# Shaping a minibinder against a clostridial 8-oxo-dGTP diphosphatase

A valine on a β-strand sits in the middle of our site, with charged side chains and a helix nearby. It belongs to the target, an 8-oxo-dGTP diphosphatase from Clostridia.

Target sequence: MKKEVFVSAGLIFENGKVFATRRGACKYPYVAHKYEFPGGKIERGESAQDCVKRELKEELDMDVKVGSLFAVERFEYPDFIINLSVYECERLSDFTLKEHEECAFFSPSELNESEFAPADKEILATIKRVFGE

Starting binder, a helical protein of 77 residues: MYEKDLEELIKVLQKFEKGDVSKKQVKKYDRLLRKLFKNKNEEAIKRLEELMKENGITRSFAYAVMDQVYRVIKESQ

Modelled complex:
């Protein structure tokens, strides 16, 4: 039976663009060096919203106001199943990359599935539908 | 019929919006989506859209839910 993880991430949309961070090297080649939305594993006793707030502070030194749920996605990777919830966030501070190798702001038309983690495919489609022109 | 299952789906969506994305809720969501929509049912689709609006499901999340509905339909063909 494949391991399941529960992850929450923040979707920051500013000036017509969404914020994403790029993973560095890791043991799972299918997500190494791919863009994703910043976030992490939900801890025991923690709401998904509190998880987003904590992880963005830890990973980016970024303060956010967590808003509405944007998407819930369940995706099967070769080594595990990810259960991803994504919340719209308002960025309240500057930020610094602490863990990721790169970050960028993308317009909806710039979002390329091949550059993103596979679990984000449907979330990218929804972003284009909701925020695209 | 499908009205009861749609009401249960709305309750799961509301729990998700409150941050309850537990394994129990996610599995119930997947089961309900597949039960309701593996056979394309235009009336159930329309009714889900109405219920999401009536129950205050945010517009952006409603779009994500509908994308998953159409994914289930596509997978069943």
């Amino acid at each position: 039976m494949k391991k399941e993880v529960f992850v929450s991430a923040g979707l920051i949309f500013e000036n017509g663009k969404v914020f994403a961070t790029r993973r560095g090297a890791c043991k799972y080649p299918y997500v190494a060096h791919k863009y994703e939305f910043p976030g992490g594993k939900i801890e025991r006793g923690e709401s998904a919203q509190d998880c987003v707030k904590r992880e963005l502070k830890e990973e980016l030194d970024m303060d956010v106001k967590v808003g509405s749920l944007f998407a819930v996605e369940r995706f099967e990777y070769p080594d595990f199943i990810i259960n991803l919830s994504v919340y719209e966030c308002e960025r309240l501070s500057d930020f610094t990359l602490k863990e990721h190798e790169e970050c960028a702001f993308f317009s909806p038309s710039e979002l390329n599935e091949s550059e993103f983690a596979p679990a984000d495919k449907e979330i990218l489609a929804t972003i284009k539908r909701v925020f695209g022109e | 019929m499908y009205e009861k299952d749609l009401e249960e789906l709305i309750k799961v969506l509301q729990k998700f919006e409150k941050g309850d994305v537990s394994k129990k809720q996610v599995k119930k969501y997947d089961r309900l989506l597949r039960k309701l929509f593996k056979n394309k049912n235009e009336e159930a689709i329309k009714r889900l859209e109405e219920l999401m609006k009536e129950n205050g499901i945010t517009r952006s999340f409603a779009y994500a839910v509908m994308d998953q509905v159409y994914r289930v339909i596509k997978e069943s063909q």

The structures and every change in binding come from prediction, with nothing measured. Each mutant alters the binder and is compared with the incumbent, the best design up to that point.

## 1. What does arginine in place of Ser60 do?

It is predicted to improve binding. From the binder's fourth helix, serine rests against the target's Phe70 and Val130 and hydrogen-bonds to its Glu88. Arginine keeps both nonpolar partners, reaches the target's Phe131 and forms a salt bridge with Glu88. A long hydrocarbon stem with a positive tip seems to suit this mixed surface, although binder Glu17 loses a backbone hydrogen bond to target Gln49. This mutant becomes the incumbent.

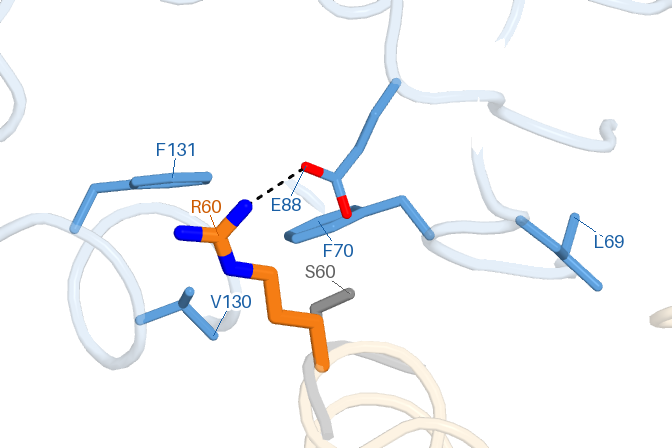
Arginine (orange) in place of Ser60 (gray), with target residues, including Phe70, Glu88, Val130 and Phe131, in blue. The close-ups each come from a single predicted structure, whose polar contacts are dashed; the discussion ignores those that don't recur across predictions.

## 2. How does leucine in place of Phe61 fare?

It ranks far lower. The phenylalanine, also on helix 4, lies across the target's Leu69, Ala71 and Val72. With leucine, the binder has no reliably predicted placement. Both side chains are hydrophobic, so the ring's size and flat shape probably matter.

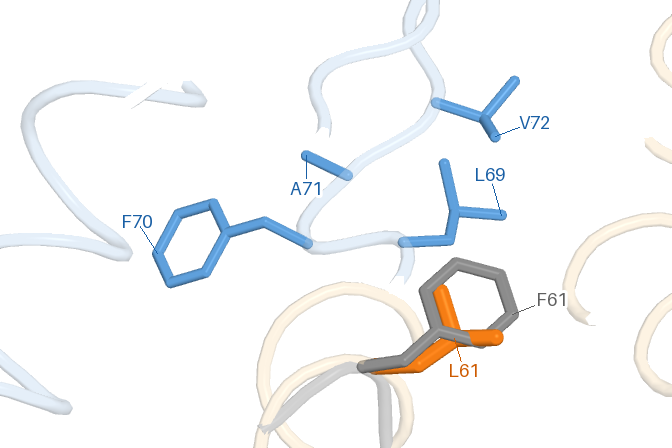
Leucine in place of Phe61, near target Leu69, Ala71 and Val72.

## 3. What comes of serine in place of Phe16?

The substitution is predicted to be very damaging. Phenylalanine reaches from helix 1 to cover the target's Val72, whereas serine only grazes the target's Leu69 and Tyr87. A small polar group likely leaves a gap in the hydrophobic packing.

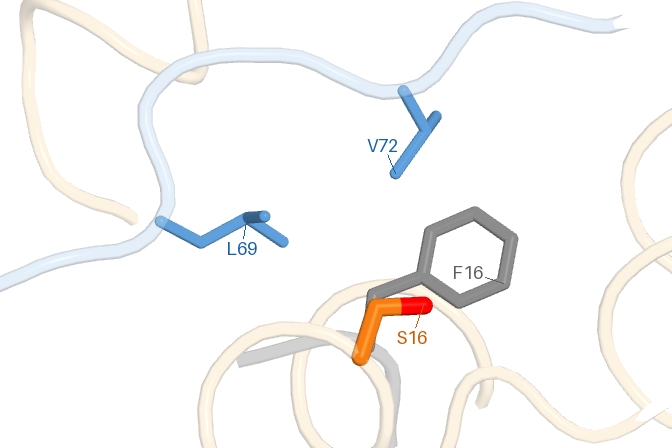
Serine in place of Phe16, near target Leu69 and Val72.

## 4. And tyrosine in place of Phe61?

This mutant is a poorer predicted binder, though the drop is smaller than with leucine. The ring still covers the target's Leu69, Ala71 and Val72, but other contacts shift. The binder's backbone gains hydrogen bonds to target Ala48 and Gln49, its Arg60 trades packing on target Phe70 for Glu88, and its Val26 leaves target Arg74. The added hydroxyl may nudge the binder out of its fit.

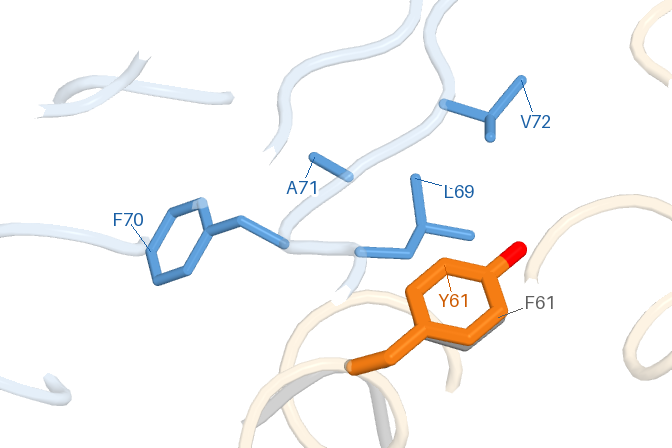
Tyrosine in place of Phe61, beside target Leu69, Phe70, Ala71 and Val72.

## 5. Where does phenylalanine in place of Lys23 rank?

It ranks lower. Lysine, on helix 2, leans on the target's Phe6, and the new ring touches both Phe6 and the target's Glu4. Extra contact need not help: beside an acidic residue, a positive charge may be worth more than a ring.

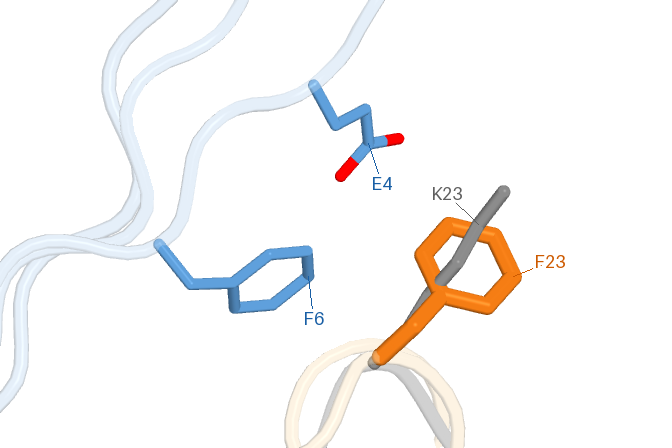
Phenylalanine in place of Lys23, with target Glu4 and Phe6.

## 6. What happens with leucine in place of Arg71?

The change is computed to be favorable. Arginine, on helix 4, forms a salt bridge with the target's Glu73 and lies against its Glu122. Leucine keeps only the Glu122 contact. Binder Gln68 also loses its hydrogen bonds to target Val72 and Glu73, while binder Tyr29 settles onto Val72.

These contacts do not readily explain the gain. Perhaps the salt bridge is worth little in water, and leucine, which favors helices, has less flexibility to give up. The new incumbent carries Arg60 and Leu71.

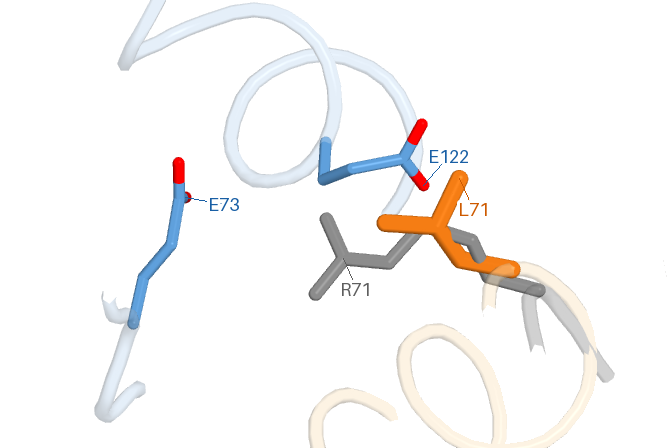
Leucine in place of Arg71, with target Glu73 and Glu122.

## 7. How does threonine in place of Phe61 compare?

It is predicted to impair binding severely. The position of the binder becomes uncertain, as it does with leucine. Short, polar threonine presumably cannot span the target's Leu69, Ala71 and Val72 as the ring does.

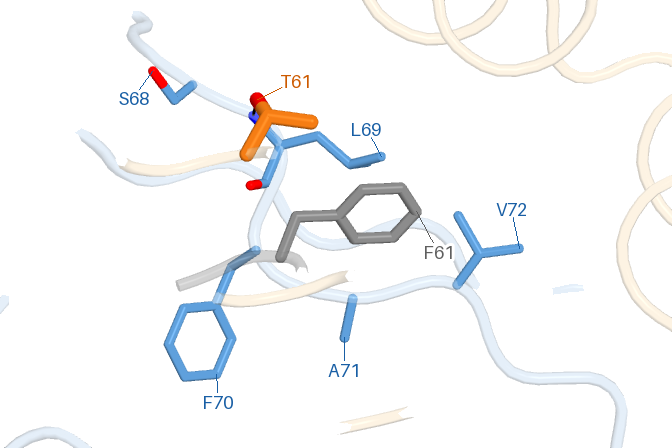
Threonine in place of Phe61, alongside the target stretch from Ser68 to Val72.

## 8. What about alanine in place of Asp30 with lysine in place of Ala64?

Together they rank far lower. In the incumbent, Asp30 on helix 2 touches the target's Arg74, and Ala64 on helix 4 sits against the target's Ala71. The mutant yields no trustworthy complex. Lysine may crowd the space between the two chains, but the loss of aspartate could also contribute.

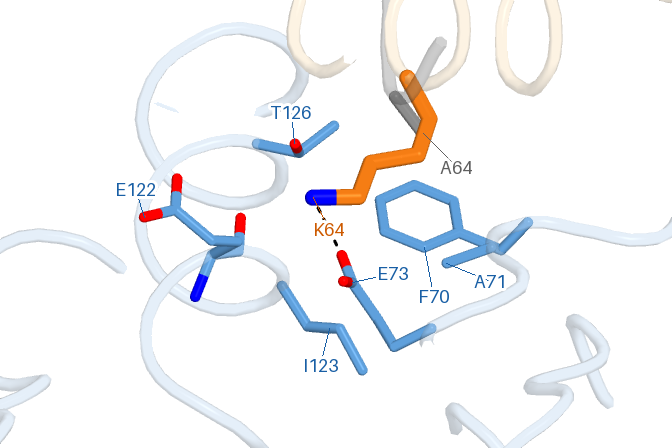
Lysine in place of Ala64, with target residues including Phe70, Ala71, Glu73 and Thr126.

## 9. What is the effect of threonine in place of Ala64?

It is computed to be strongly unfavorable. Alanine touches just the target's Ala71. Threonine adds the target's Phe70 and Thr126, and even hydrogen-bonds to the Phe70 backbone. These additions may reflect crowding, and a side chain that branches next to the backbone is also less comfortable in a helix.

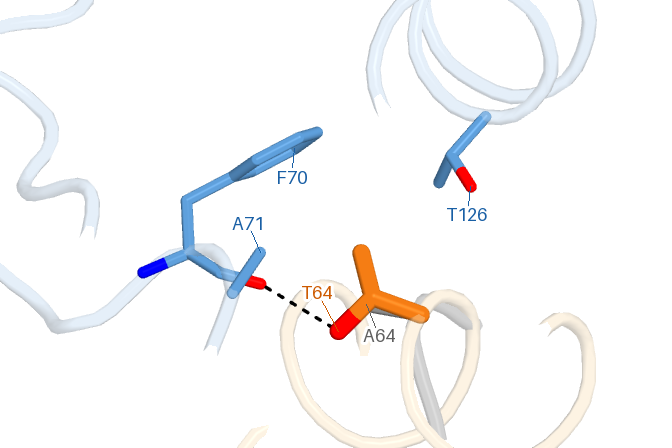
Threonine in place of Ala64, among target Phe70, Ala71 and Thr126.

## 10. What follows from isoleucine in place of Val21?

The mutant is a poorer predicted binder. Valine, in the loop between the first two helices, brushes the target's Phe6, Ala48, Val72, Ser85 and Tyr87. Isoleucine makes firmer contact with Ser85, which leaves the decline unexplained, unless the extra carbon disturbs the loop.

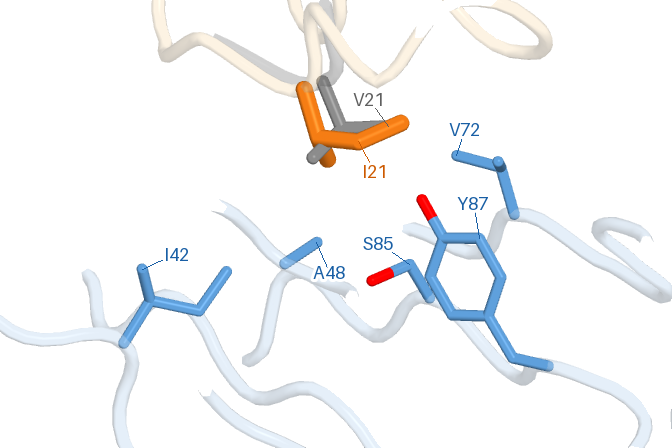
Isoleucine in place of Val21, with target residues including Ala48, Val72, Ser85 and Tyr87.

## 11. How does glutamine in place of Val26 rank?

It ranks below the incumbent. Valine, on helix 2, meets the target's Asn83, and glutamine extends to the target's Phe6 and Val72 as well. Its amide gains no hydrogen bond to the target, so it may pay for shedding water against these nonpolar groups without compensation.

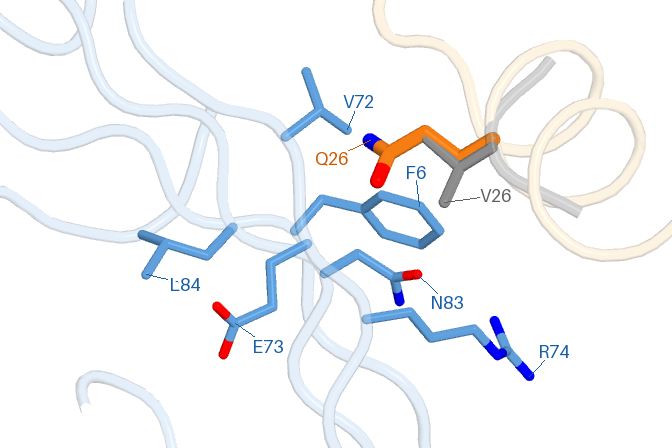
Glutamine in place of Val26, with target residues including Phe6, Val72 and Asn83.

## 12. What does glutamate in place of Asp30 bring?

The predicted effect is very damaging. Glutamate keeps aspartate's contact with the target's Arg74 and adds a salt bridge to it. Meanwhile, binder Val26 leaves target Asn83 and binder Tyr29 leaves target Val72. Accommodating the longer side chain may displace helix 2, at a cost that the ion pair and small gains elsewhere do not repay.

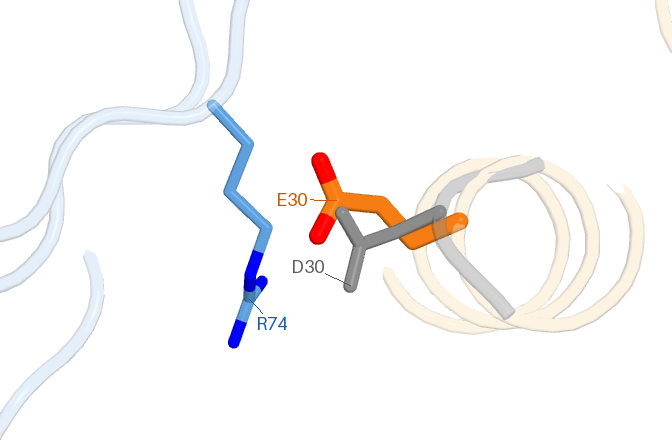
Glutamate in place of Asp30, next to target Arg74.

## 13. What results from phenylalanine in place of Arg60 with methionine in place of Ala64?

This pair is computed to be highly unfavorable, and no dependable binding arrangement emerges. Phenylalanine cannot reproduce arginine's salt bridge with the target's Glu88, while methionine puts a long chain where a methyl group meets the target's Ala71. Either substitution, or both, could be responsible.

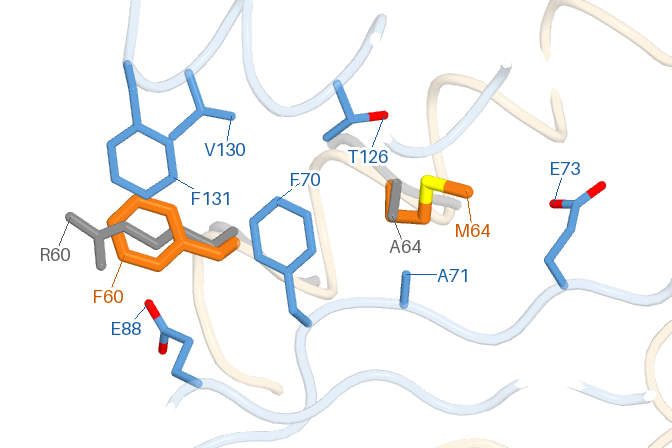
Phenylalanine in place of Arg60 and methionine in place of Ala64, with target residues including Phe70, Ala71, Glu88 and Val130.

## 14. What about phenylalanine in place of Tyr29?

The mutant ranks far lower. Tyrosine, on helix 2, rests on the target's Val72, but phenylalanine holds no consistent contact with the target. Only a hydroxyl separates the two, so a polar tip may help position this side chain, though the contacts do not show how.

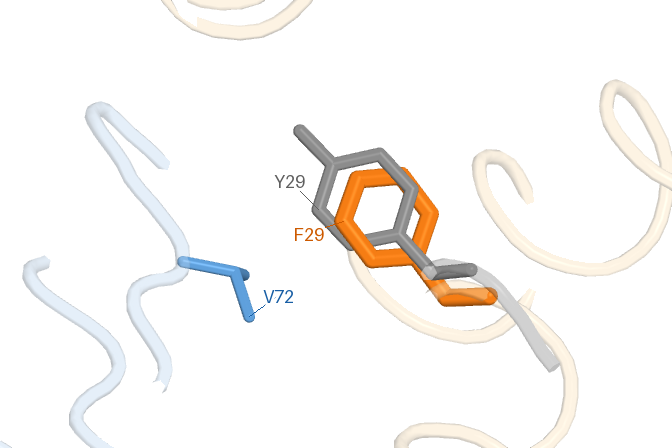
Phenylalanine in place of Tyr29, near target Val72.

## 15. How do threonine in place of Val26 and asparagine in place of Ala64 fare?

They are predicted to impair binding. Residue 26 moves from the target's Asn83 to its Phe6. Asparagine keeps alanine's contact with target Ala71 and hydrogen-bonds to the backbone of target Val72, while helix 1 gains backbone hydrogen bonds to target Gln49 and Tyr87. These bonds may soften the cost of enlarging residue 64, since the drop is milder than with threonine there, but the two substitutions cannot be judged separately.

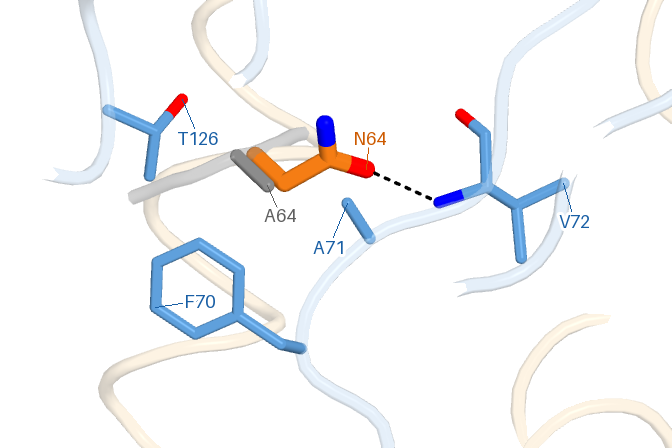
Asparagine in place of Ala64, with target Phe70, Ala71, Val72 and Thr126.

## 16. What comes of isoleucine in place of Val26 with arginine in place of Tyr29?

The combination is predicted to be advantageous. Isoleucine keeps valine's contact with the target's Asn83 and adds its Val72 and Arg74. Arginine exchanges tyrosine's packing on Val72 for a hydrogen bond to that residue's backbone. Elsewhere, binder Lys23 forms a salt bridge with target Glu4, binder Gln68 regains its bond to the Val72 backbone, and binder Asp30 leaves target Arg74.

Broader nonpolar cover beside a hydrogen-bond donor plausibly suits this strand, although neither substitution can be credited alone. Both join Arg60 and Leu71 in the new incumbent.

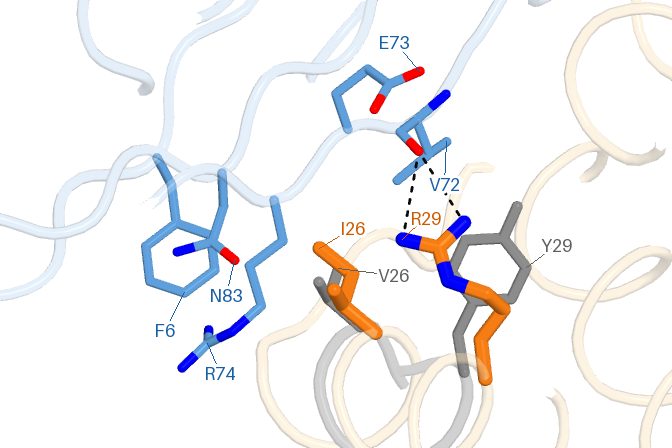
Isoleucine in place of Val26 and arginine in place of Tyr29, with target residues including Val72, Arg74 and Asn83.

## 17. What does valine in place of Ala64 do?

It makes a much poorer predicted binder. Like threonine, valine reaches beyond the target's Ala71 to its Phe70 and Thr126, and binder Asp67 stops packing against target Arg129. A polar and a nonpolar side chain of similar shape both fare badly, which points to bulk and branching as the likely problem.

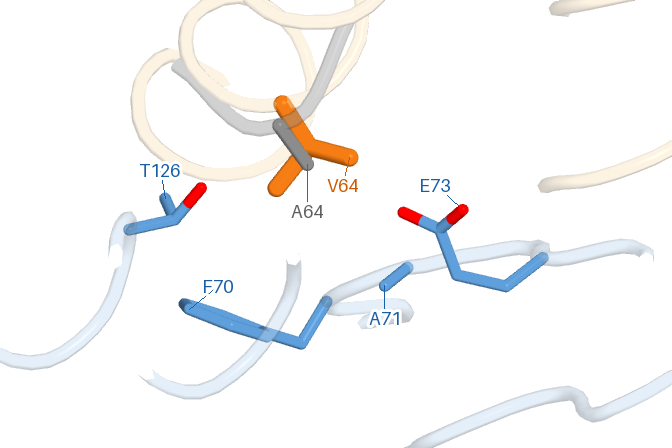
Valine in place of Ala64, with target Phe70, Ala71, Glu73 and Thr126.

## 18. And glutamine in place of Phe61 with phenylalanine in place of Tyr63?

The pair ranks far lower, with no convincing placement on the target. In the incumbent, Phe61 covers the target's Leu69, Ala71 and Val72, and Tyr63 lies against Arg129 and Val130 on a target helix. Earlier mutants make loss of the ring at position 61 the likelier cause, but the substitution at 63 is untested alone.

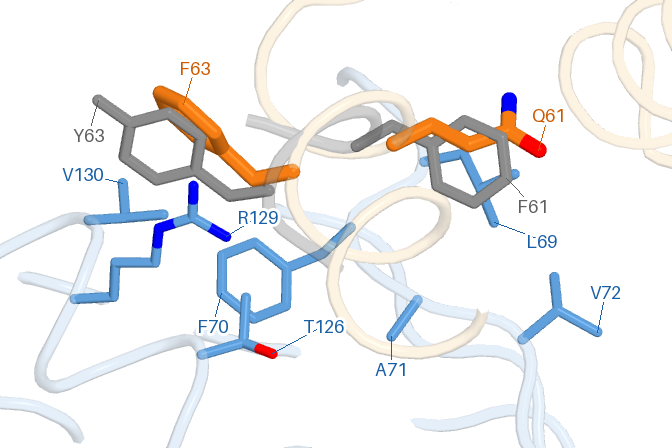
Glutamine in place of Phe61 and phenylalanine in place of Tyr63, with target residues including Leu69, Val72, Arg129 and Val130.

## 19. How do asparagine in place of Val21 and glutamine in place of Leu71 compare?

They are computed to be unfavorable. Asparagine replaces valine's packing on the target's Ser85 with hydrogen bonds to Ser85 and the target's Tyr87. Glutamine touches the target's Glu122, as leucine does. The new bonds may merely replace bonds to water, but the decline could come from either position.

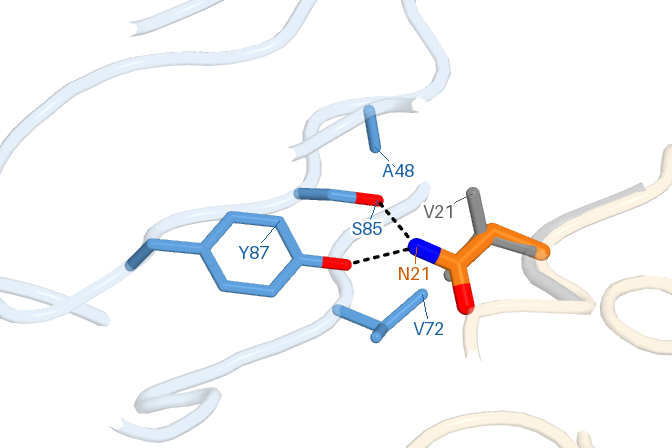
Asparagine in place of Val21, with target Ala48, Val72, Ser85 and Tyr87.

## What this target wants

Mutant 16 is the best design overall, carrying Ile26, Arg29, Arg60 and Leu71. It ranks far higher than the starting binder, and its interface is predicted with confidence.

Final sequence: MYEKDLEELIKVLQKFEKGDVSKKQIKKRDRLLRKLFKNKNEEAIKRLEELMKENGITRRFAYAVMDQVYLVIKESQ

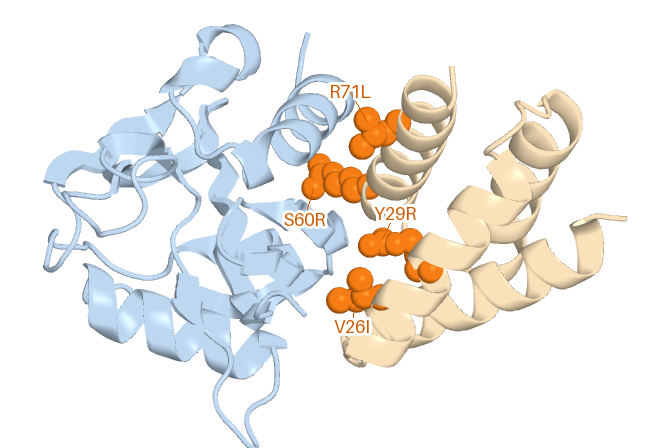
The final complex, with the target in pale blue, the binder in pale orange and the side chains that differ from the start as orange spheres.

The predictions favor a hydrophobic center, with binder Phe16 and Phe61 covering target Val72 and Phe61 extending over Leu69 and Ala71. They favor a small alanine at binder position 64, facing target Ala71, and valine at 21, against target Ser85. On helix 2, they prefer Ile26 together with Arg29, which cover the target strand and hydrogen-bond to its backbone.

Around this center, the predictions favor long, positive side chains near target acids: binder Arg60 with Glu88, and binder Lys23 with Glu4. Position 71 is an exception, where leucine outranks arginine. Binder Tyr63 and Asp67 hold the target helix around Arg129, and binder Gln68 bonds to target Val72 and Glu73, though none of the three is tested alone.

The computed results argue against shrinking the ring at binder position 16, replacing the one at 61, enlarging Ala64, lengthening Asp30 or putting phenylalanine at 29. Several lower-ranking mutants gain hydrogen bonds or a salt bridge, so the predictions appear to reward a close fit at the center more than added polar contacts.